The target was a polymerase nucleotidyl transferase domain-containing protein from Enterobacteriaceae.

Target sequence: MMNLSVITEAVCDIILEHCLYGVRVYLFGSALKSIDEANDIDILIVGYVPDVILLRMKINKLQLILPIHLMIISDMEELELDFIENVGGRLLSF

Starting nanobody, numbered sequentially: QVQLQESGGGLVQAGGSLRLSCAASGTIYSIGIAGWYRQAPGKEREFVAAITYGGDTNYADSVKGRFTISRDNAKNTVYLQMNSLKPEDTAVYYCAVLELDYLTGYDKHYWGQGTQVTVSS

Backbone model:
């Protein structure tokens, strides 16, 4: 069973519904090493999100599938951080 | 506001060990991703180690096998155990934290003020 595939599709659908354009989504954590054996997943959303609280509420419902640790930052915040490259995040295509 | 307090730096002979701590306090709900960086005189700041909320770690090649990053989520604290220290590890070490906020706006990152590590030959 591909829990990462289910979660990534659901996250992308939610993002397309609420943010339409200009955000990037990165995955981190144990799911990147072994999709079938992941215990949780770290998600970082970068960009402009018009209603962050609503987005968090909708993505939080996905925790029924797998624990999700969701971080949301602006483009300006990303400019000062080196985390994405250094933690080995994987950019989702959508 | 959020404050990061590093501690555990100092002077040590080559081959020795130090343990750095970085405690987050103030209006932070939780630490999401955290890392350690270092800057030697005349050099750019460089990555040392990072850890995710779930405990997944990544290290710079120069420190693999000698340094271990860890975290205590209940205390909002991140650690760096540094073993087999070399003179080239001499630097100011900085903690960096990306907060994990479940209910409110955008998350923010924070940097500590740095702690000096000096390894004599």
């Amino acid at each position: 069973m591909m829990n990462l595939s289910v979660i990534t599709e659901a996250v992308c659908d939610i993002i397309l519904e609420h943010c339409l354009y200009g955000v990037r989504v990165y995955l981190f954590g144990s799911a990147l090493k072994s999709i079938d054996e992941a215990n949780d997943i770290d998600i970082l959303i970068v960009g402009y999100v018009p209603d962050v609280i609503l987005l968090r509420m909708k993505i939080n419902k996905l925790q029924l599938i797998l624990p999700i640790h969701l971080m949301i930052i602006s483009d300006m915040e990303e400019l000062e951080l080196d985390f994405i490259e250094n933690v080995g995040g994987r950019l989702l295509s959508f | 506001q959020v404050q990061l307090q590093e501690s555990g730096g100092g002077l040590v002979q080559a081959g020795g060990s130090l343990r750095l701590s970085c405690a987050a306090s103030g209006t932070i709900y939780s630490i999401g991703i955290a890392g350690w960086y270092r800057q030697a005189p005349g050099k750019e700041r460089e990555f040392v180690a990072a850890i995710t909320y779930g405990g997944d770690t990544n290290y710079a090649d120069s420190v693999k096998g000698r340094f271990t990053i860890s975290r205590d989520n209940a205390k909002n604290t991140v650690y760096l155990q540094m073993n087999s220290l070399k003179p080239e590890d001499t630097a100011v070490y900085y903690c960096a934290v990306l907060e994990l906020d479940y209910l409110t706006g955008y998350d923010k990152h924070y940097w500590g003020q740095g702690t000096q590590v000096t390894v004599s030959s």

All structures and binding effects were predicted from computer-generated interfaces, not measured.

With Thr52Ser + Gly105Val in place, the binder was predicted to underperform the current lead, initially the starting nanobody. In CDR2, Thr52 had packed on target Phe28, whereas serine hydrogen-bonded to target Asp42. In CDR3, Val105 packed on target Val52 but lacked the glycine's backbone hydrogen bond to target Arg56. Either exchange could have been responsible.

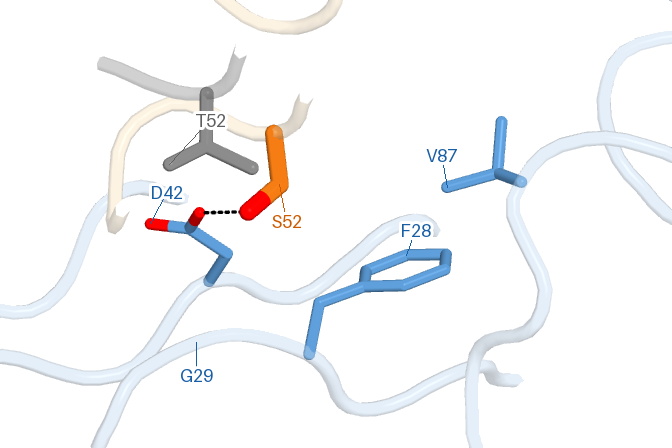
Thr52Ser near target Phe28, Gly29 and Asp42, with the old side chain in gray, the new one in orange and target residues in blue. The close-ups each come from a single predicted structure, whose polar contacts are dashed; the text goes by what most predictions agree on, which may be fewer bonds.

The Ile33Phe + Leu103Arg variant's affinity was estimated to be lower than that of the current lead. Ile33, in CDR1, had rested against target Phe28, Met71, Phe83 and Val87. Phenylalanine kept only Phe83 and Val87, suggesting that its rigid ring fitted this hydrophobic patch less well. Position 103, in CDR3, only grazed the target with either side chain, although nearby binder Asp101 lost its backbone hydrogen bond to target Arg56.

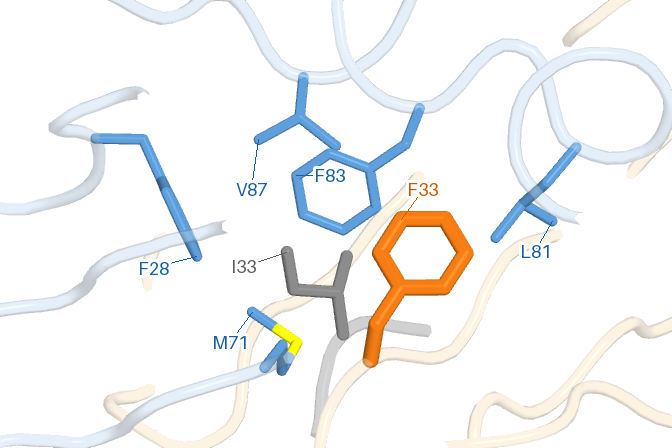
Ile33Phe beside target Phe28, Met71, Phe83 and Val87.

Val97Leu + Leu98Val, both in CDR3, was likely a major setback. Position 97 went from marginal contact with target Phe83 to no lasting contact. The shorter Val98 still met target Met71 and Phe83 but no longer reached Ile73, and binder Leu100 left target His69. Looser hydrophobic packing was a plausible cause, though neither mutation was tested alone.

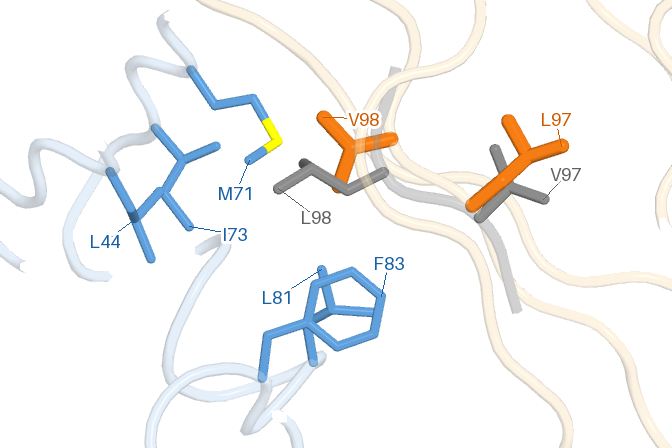
Val97Leu + Leu98Val with target Met71, Ile73, Leu81 and Phe83.

With Thr52Val alone, the binder was expected to bind less well than the current lead. Valine is close to threonine in shape, yet it only brushed target Phe28 and its neighbors. Serine had also lost the Phe28 packing, so this contact may have needed both the methyl and the hydroxyl of threonine.

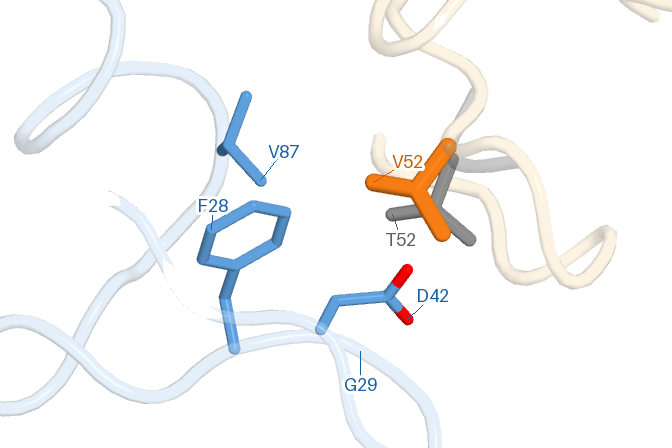
Thr52Val near target Phe28, Gly29, Asp42 and Val87.

The estimated affinity of Asn58Met + Tyr106Thr fell far below that of the current lead. Asn58, in CDR2, had hydrogen-bonded to the backbone of target Asn86. Tyr106, in CDR3, had hydrogen-bonded to the backbone of target Val49 while packing on target Val52, Ile72 and Ile73. The variant could not be placed reliably on the target, so its contacts were unknown.

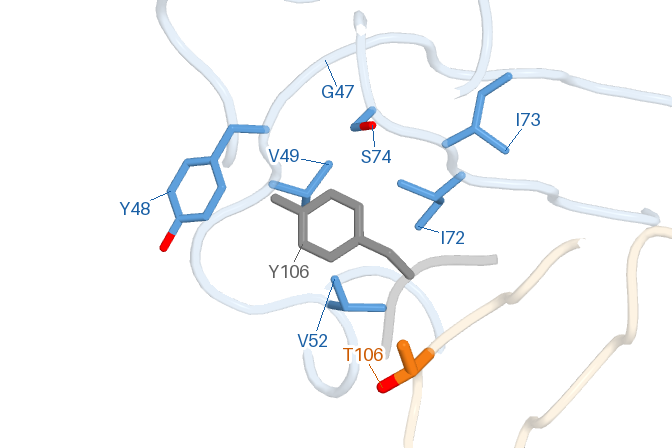
Tyr106Thr with target Val49, Val52, Ile72 and Ile73.

Leu98Val + Tyr106Val was also predicted to be a severe setback, again without a dependable binding mode. Both mutations shortened CDR3 side chains that had met target Ile73. Although hydrophobic, valine had neither the tyrosine's reach nor its hydroxyl.

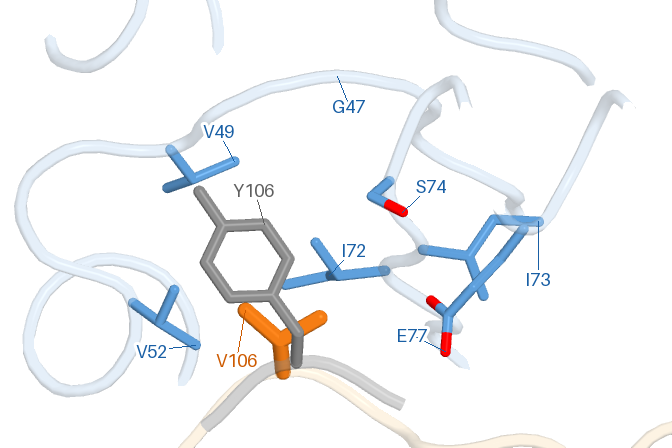
Tyr106Val with target Val49, Val52, Ile72 and Ile73.

With Ala50Ile + Leu103Val in place, the modelled binder fell short of the current lead. Ala50, in CDR2, had just skimmed target Val87, while isoleucine packed on Phe83, Asn86 and Val87. Position 103 stayed peripheral, and binder Leu100 lost target His69. The added packing brought no net benefit, for reasons the contacts left unclear.

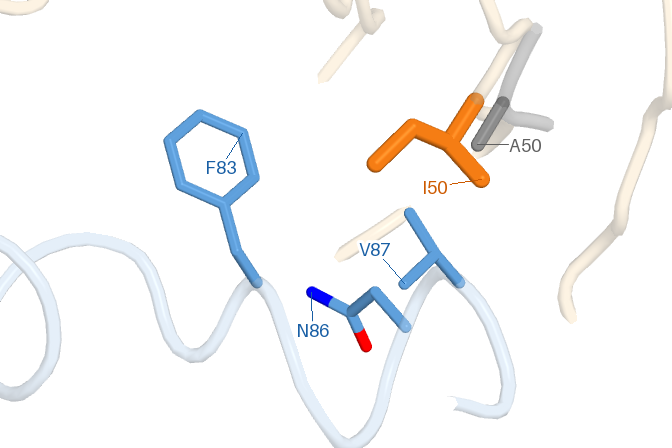
Ala50Ile beside target Phe83, Asn86 and Val87.

The Tyr106Ser variant's affinity was computed to be far lower than that of the current lead, and its placement on the target was uncertain. This single mutation showed that losing the tyrosine was enough to unsettle the modelled complex. A small hydroxyl side chain presumably could neither reach the target Val49 backbone nor cover the adjacent hydrophobic residues.

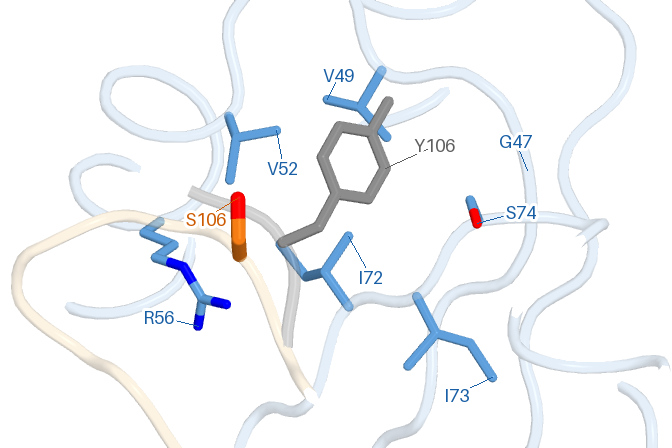
Tyr106Ser laid onto the earlier design's pose, with target Val49, Val52, Ile72 and Ile73.

Thr104Ser, in CDR3, was likely a wash and was not retained. Both residues hydrogen-bonded to target Arg56 through their backbone, which would explain why the methyl group was dispensable. Binder Leu100 gained packing on target Met71 without evident benefit.

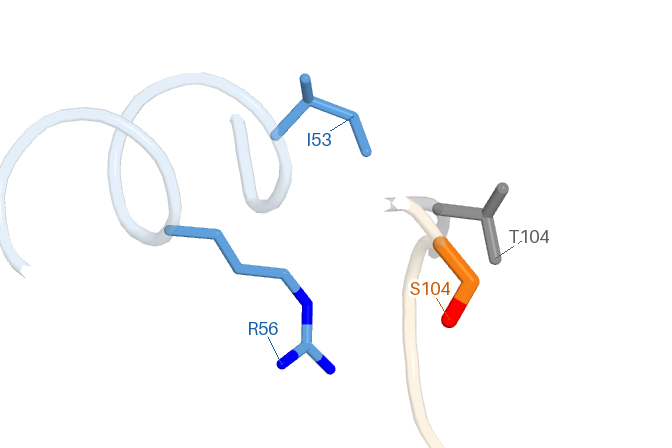
Thr104Ser near target Ile53 and Arg56.

With Gly35Pro + His109Ala in place, the binder was predicted to outbind the current lead, and it became the new one. Position 35, in CDR1, made no persistent target contact before or after. His109, in CDR3, had lain against target Glu77, Glu80 and Leu81. Alanine gave up the side-chain hydrogen bond to Glu77 but kept the backbone one, along with packing on Leu81.

The binder's framework contacts shifted too. Tyr37 packed on target Leu81 and hydrogen-bonded to its backbone, and Arg45 bonded to the backbone of target Glu80, while binder Tyr37 and Asn58 lost their bonds to target Asn86. The smaller alanine may have let the framework approach this helix, or proline may have stiffened the binder. The Tyr37 bond to Leu81 had also appeared in several poorer designs, so it was unlikely to explain the gain alone.

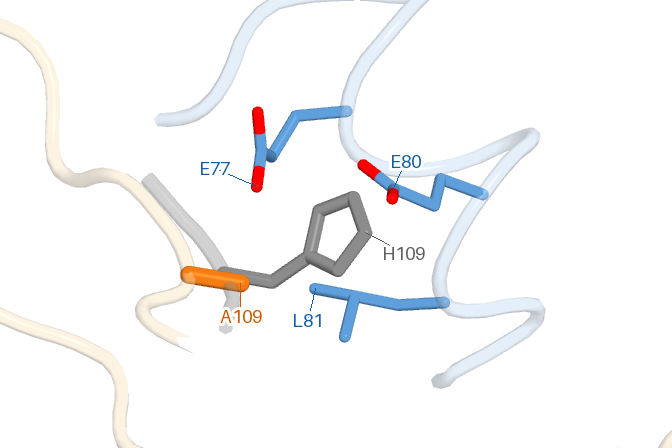
His109Ala beside target Glu77, Glu80 and Leu81.

The affinity of Asp56Val + Thr104Asn was estimated to be below that of the current lead. In that lead, CDR2 residue Asp56 packed on target Gly29 and Lys33 and formed a salt bridge with the lysine. Valine touched target Gly29 and Ser30 but could not pair with the charge, a plausible cost. Position 104 was marginal with either residue, and binder Asn58 and Ala109 lost their contacts with target Val87 and Leu81, respectively.

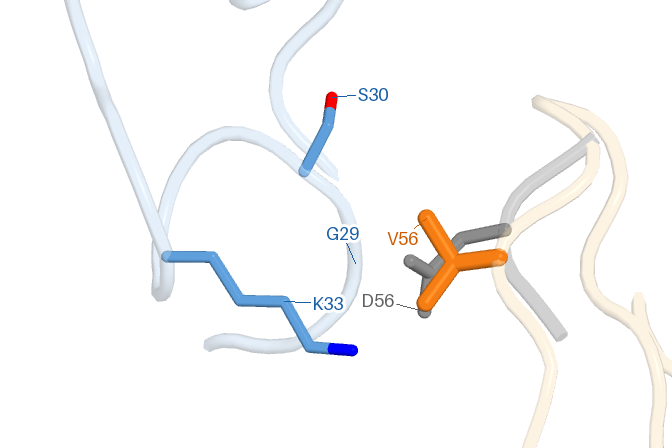
Asp56Val near target Gly29, Ser30 and Lys33.

Tyr53Arg + Leu98Ile was likely an improvement, and both mutations were carried forward. In CDR2, arginine packed on target His69 as tyrosine had. Leu98 had by then been resting on target Met71 and Leu81, and isoleucine added Phe83. Binder Asp56 gained target Ser30, while binder Ile33 lost target Met71. A branched side chain of unchanged size may have suited the hydrophobic patch better, but the arginine could also have contributed.

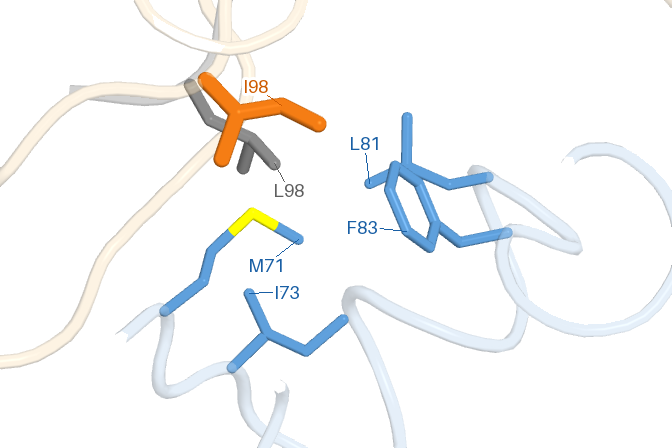
Leu98Ile among target Met71, Ile73, Leu81 and Phe83.

With Tyr106Thr now introduced alone, the binder was predicted to underperform the current lead. Threonine kept packing on target Ile72 but lost target Val52, Ile73 and the hydrogen bond to Val49. The penalty was milder than in earlier replacements here, perhaps because the rest of the interface had improved, but it again pointed to a need for tyrosine's long aromatic side chain.

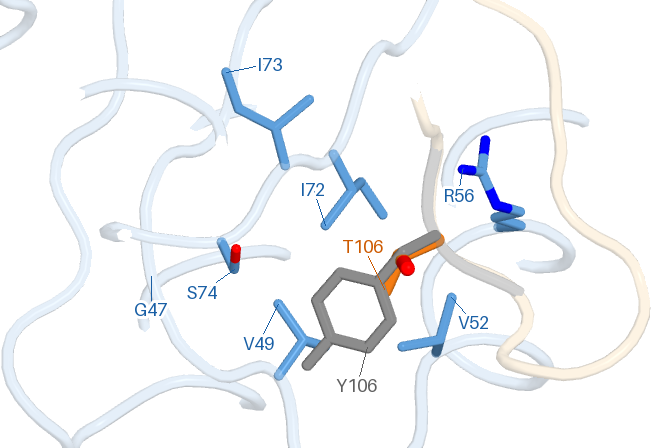
Tyr106Thr with target Val49, Val52, Ile72 and Ile73.

The Ala50Gly + Ile98Met variant's estimated affinity was much lower than that of the current lead. Neither residue at position 50 held a target contact. Methionine kept target Met71 and Leu81 but lost Phe83. Binder Asn58 lost its hydrogen bond to the target Val87 backbone and framework Trp111 left target Glu80, although binder Ile33 regained target Phe28 and Met71. Greater flexibility at either mutated site may have loosened the fit.

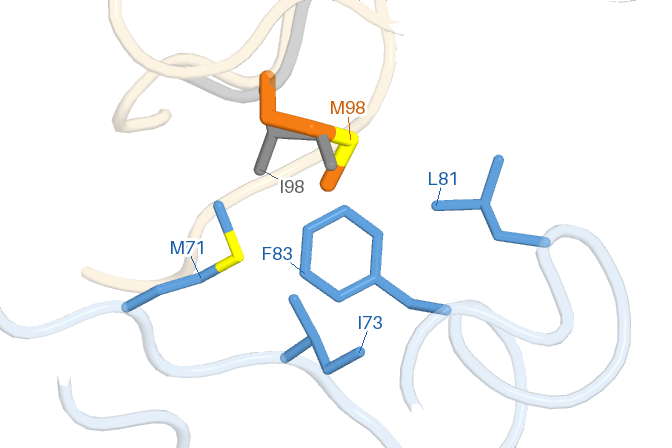
Ile98Met among target Met71, Ile73, Leu81 and Phe83.

Ile33Asn was predicted to be an improvement and became the current lead. Isoleucine had by then packed only on target Phe83, whereas asparagine met both Phe28 and Phe83, though binder Trp111 lost a hydrogen bond to target Glu80. The amide formed no hydrogen bond with the target, so a better fit of this compact side chain against the aromatic rings was a possible explanation.

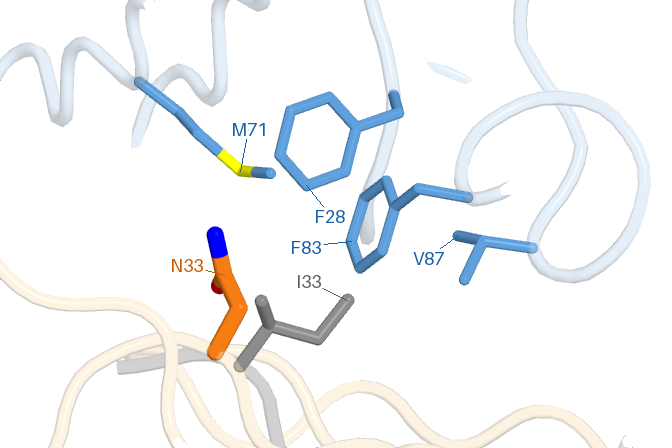
Ile33Asn with target Phe28, Met71, Phe83 and Val87.

With Arg53Phe + Asp107Tyr in place, the binder was expected to bind more weakly than the current lead. Phe53 still packed on target His69. In CDR3, Tyr107 kept the aspartate's packing on target Met71 and its backbone pairing with Ile72, but lost the salt bridge to target Arg56 and a further hydrogen bond to the Ile72 backbone. These polar losses were the likelier cause, though the mutations were not separated.

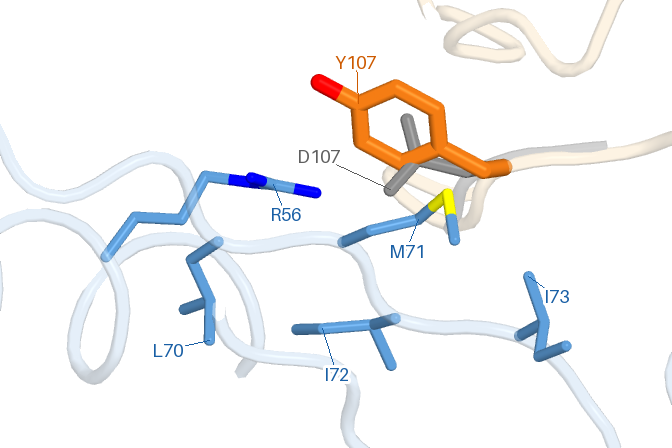
Asp107Tyr beside target Arg56, Met71 and Ile72.

The best design overall carried Ile33Asn + Gly35Pro + Tyr53Arg + Leu98Ile + His109Ala. It had a confidently modelled interface and was predicted to bind far better than the starting nanobody.

Final sequence: QVQLQESGGGLVQAGGSLRLSCAASGTIYSIGNAPWYRQAPGKEREFVAAITRGGDTNYADSVKGRFTISRDNAKNTVYLQMNSLKPEDTAVYYCAVIELDYLTGYDKAYWGQGTQVTVSS

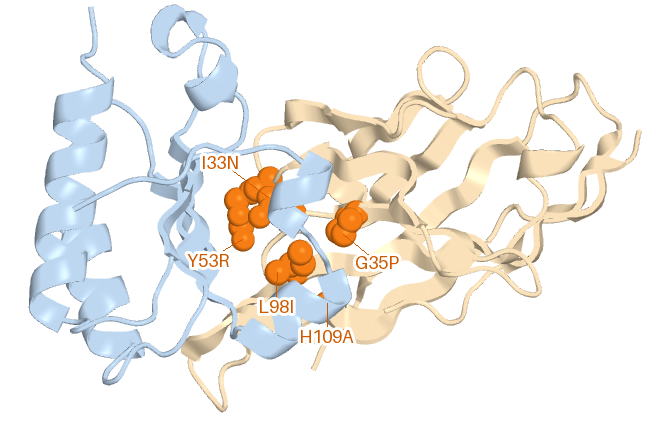
The final complex, with the target in pale blue, the binder in pale orange and side chains differing from the start as orange spheres.

The predictions favored a binder anchored by CDR3, with Tyr106 spanning target Val49, Val52, Ile72 and Ile73, and Asp107 pairing with target Arg56 and the Ile72 backbone. They also favored Ile98 on target Met71, Leu81 and Phe83, compact Asn33 and Thr52 against target Phe28, and an acidic residue at binder position 56 facing target Lys33. Ala109, introduced with Pro35, suited a framework lying against target Glu80 and Leu81, while position 104 tolerated serine.

The clearest changes to avoid were smaller residues at binder position 106 and valine at 52. Designs that removed the charge at binder position 56 or 107, placed valine or methionine at 98, or put phenylalanine at 33 were also disfavored, although each carried a second mutation.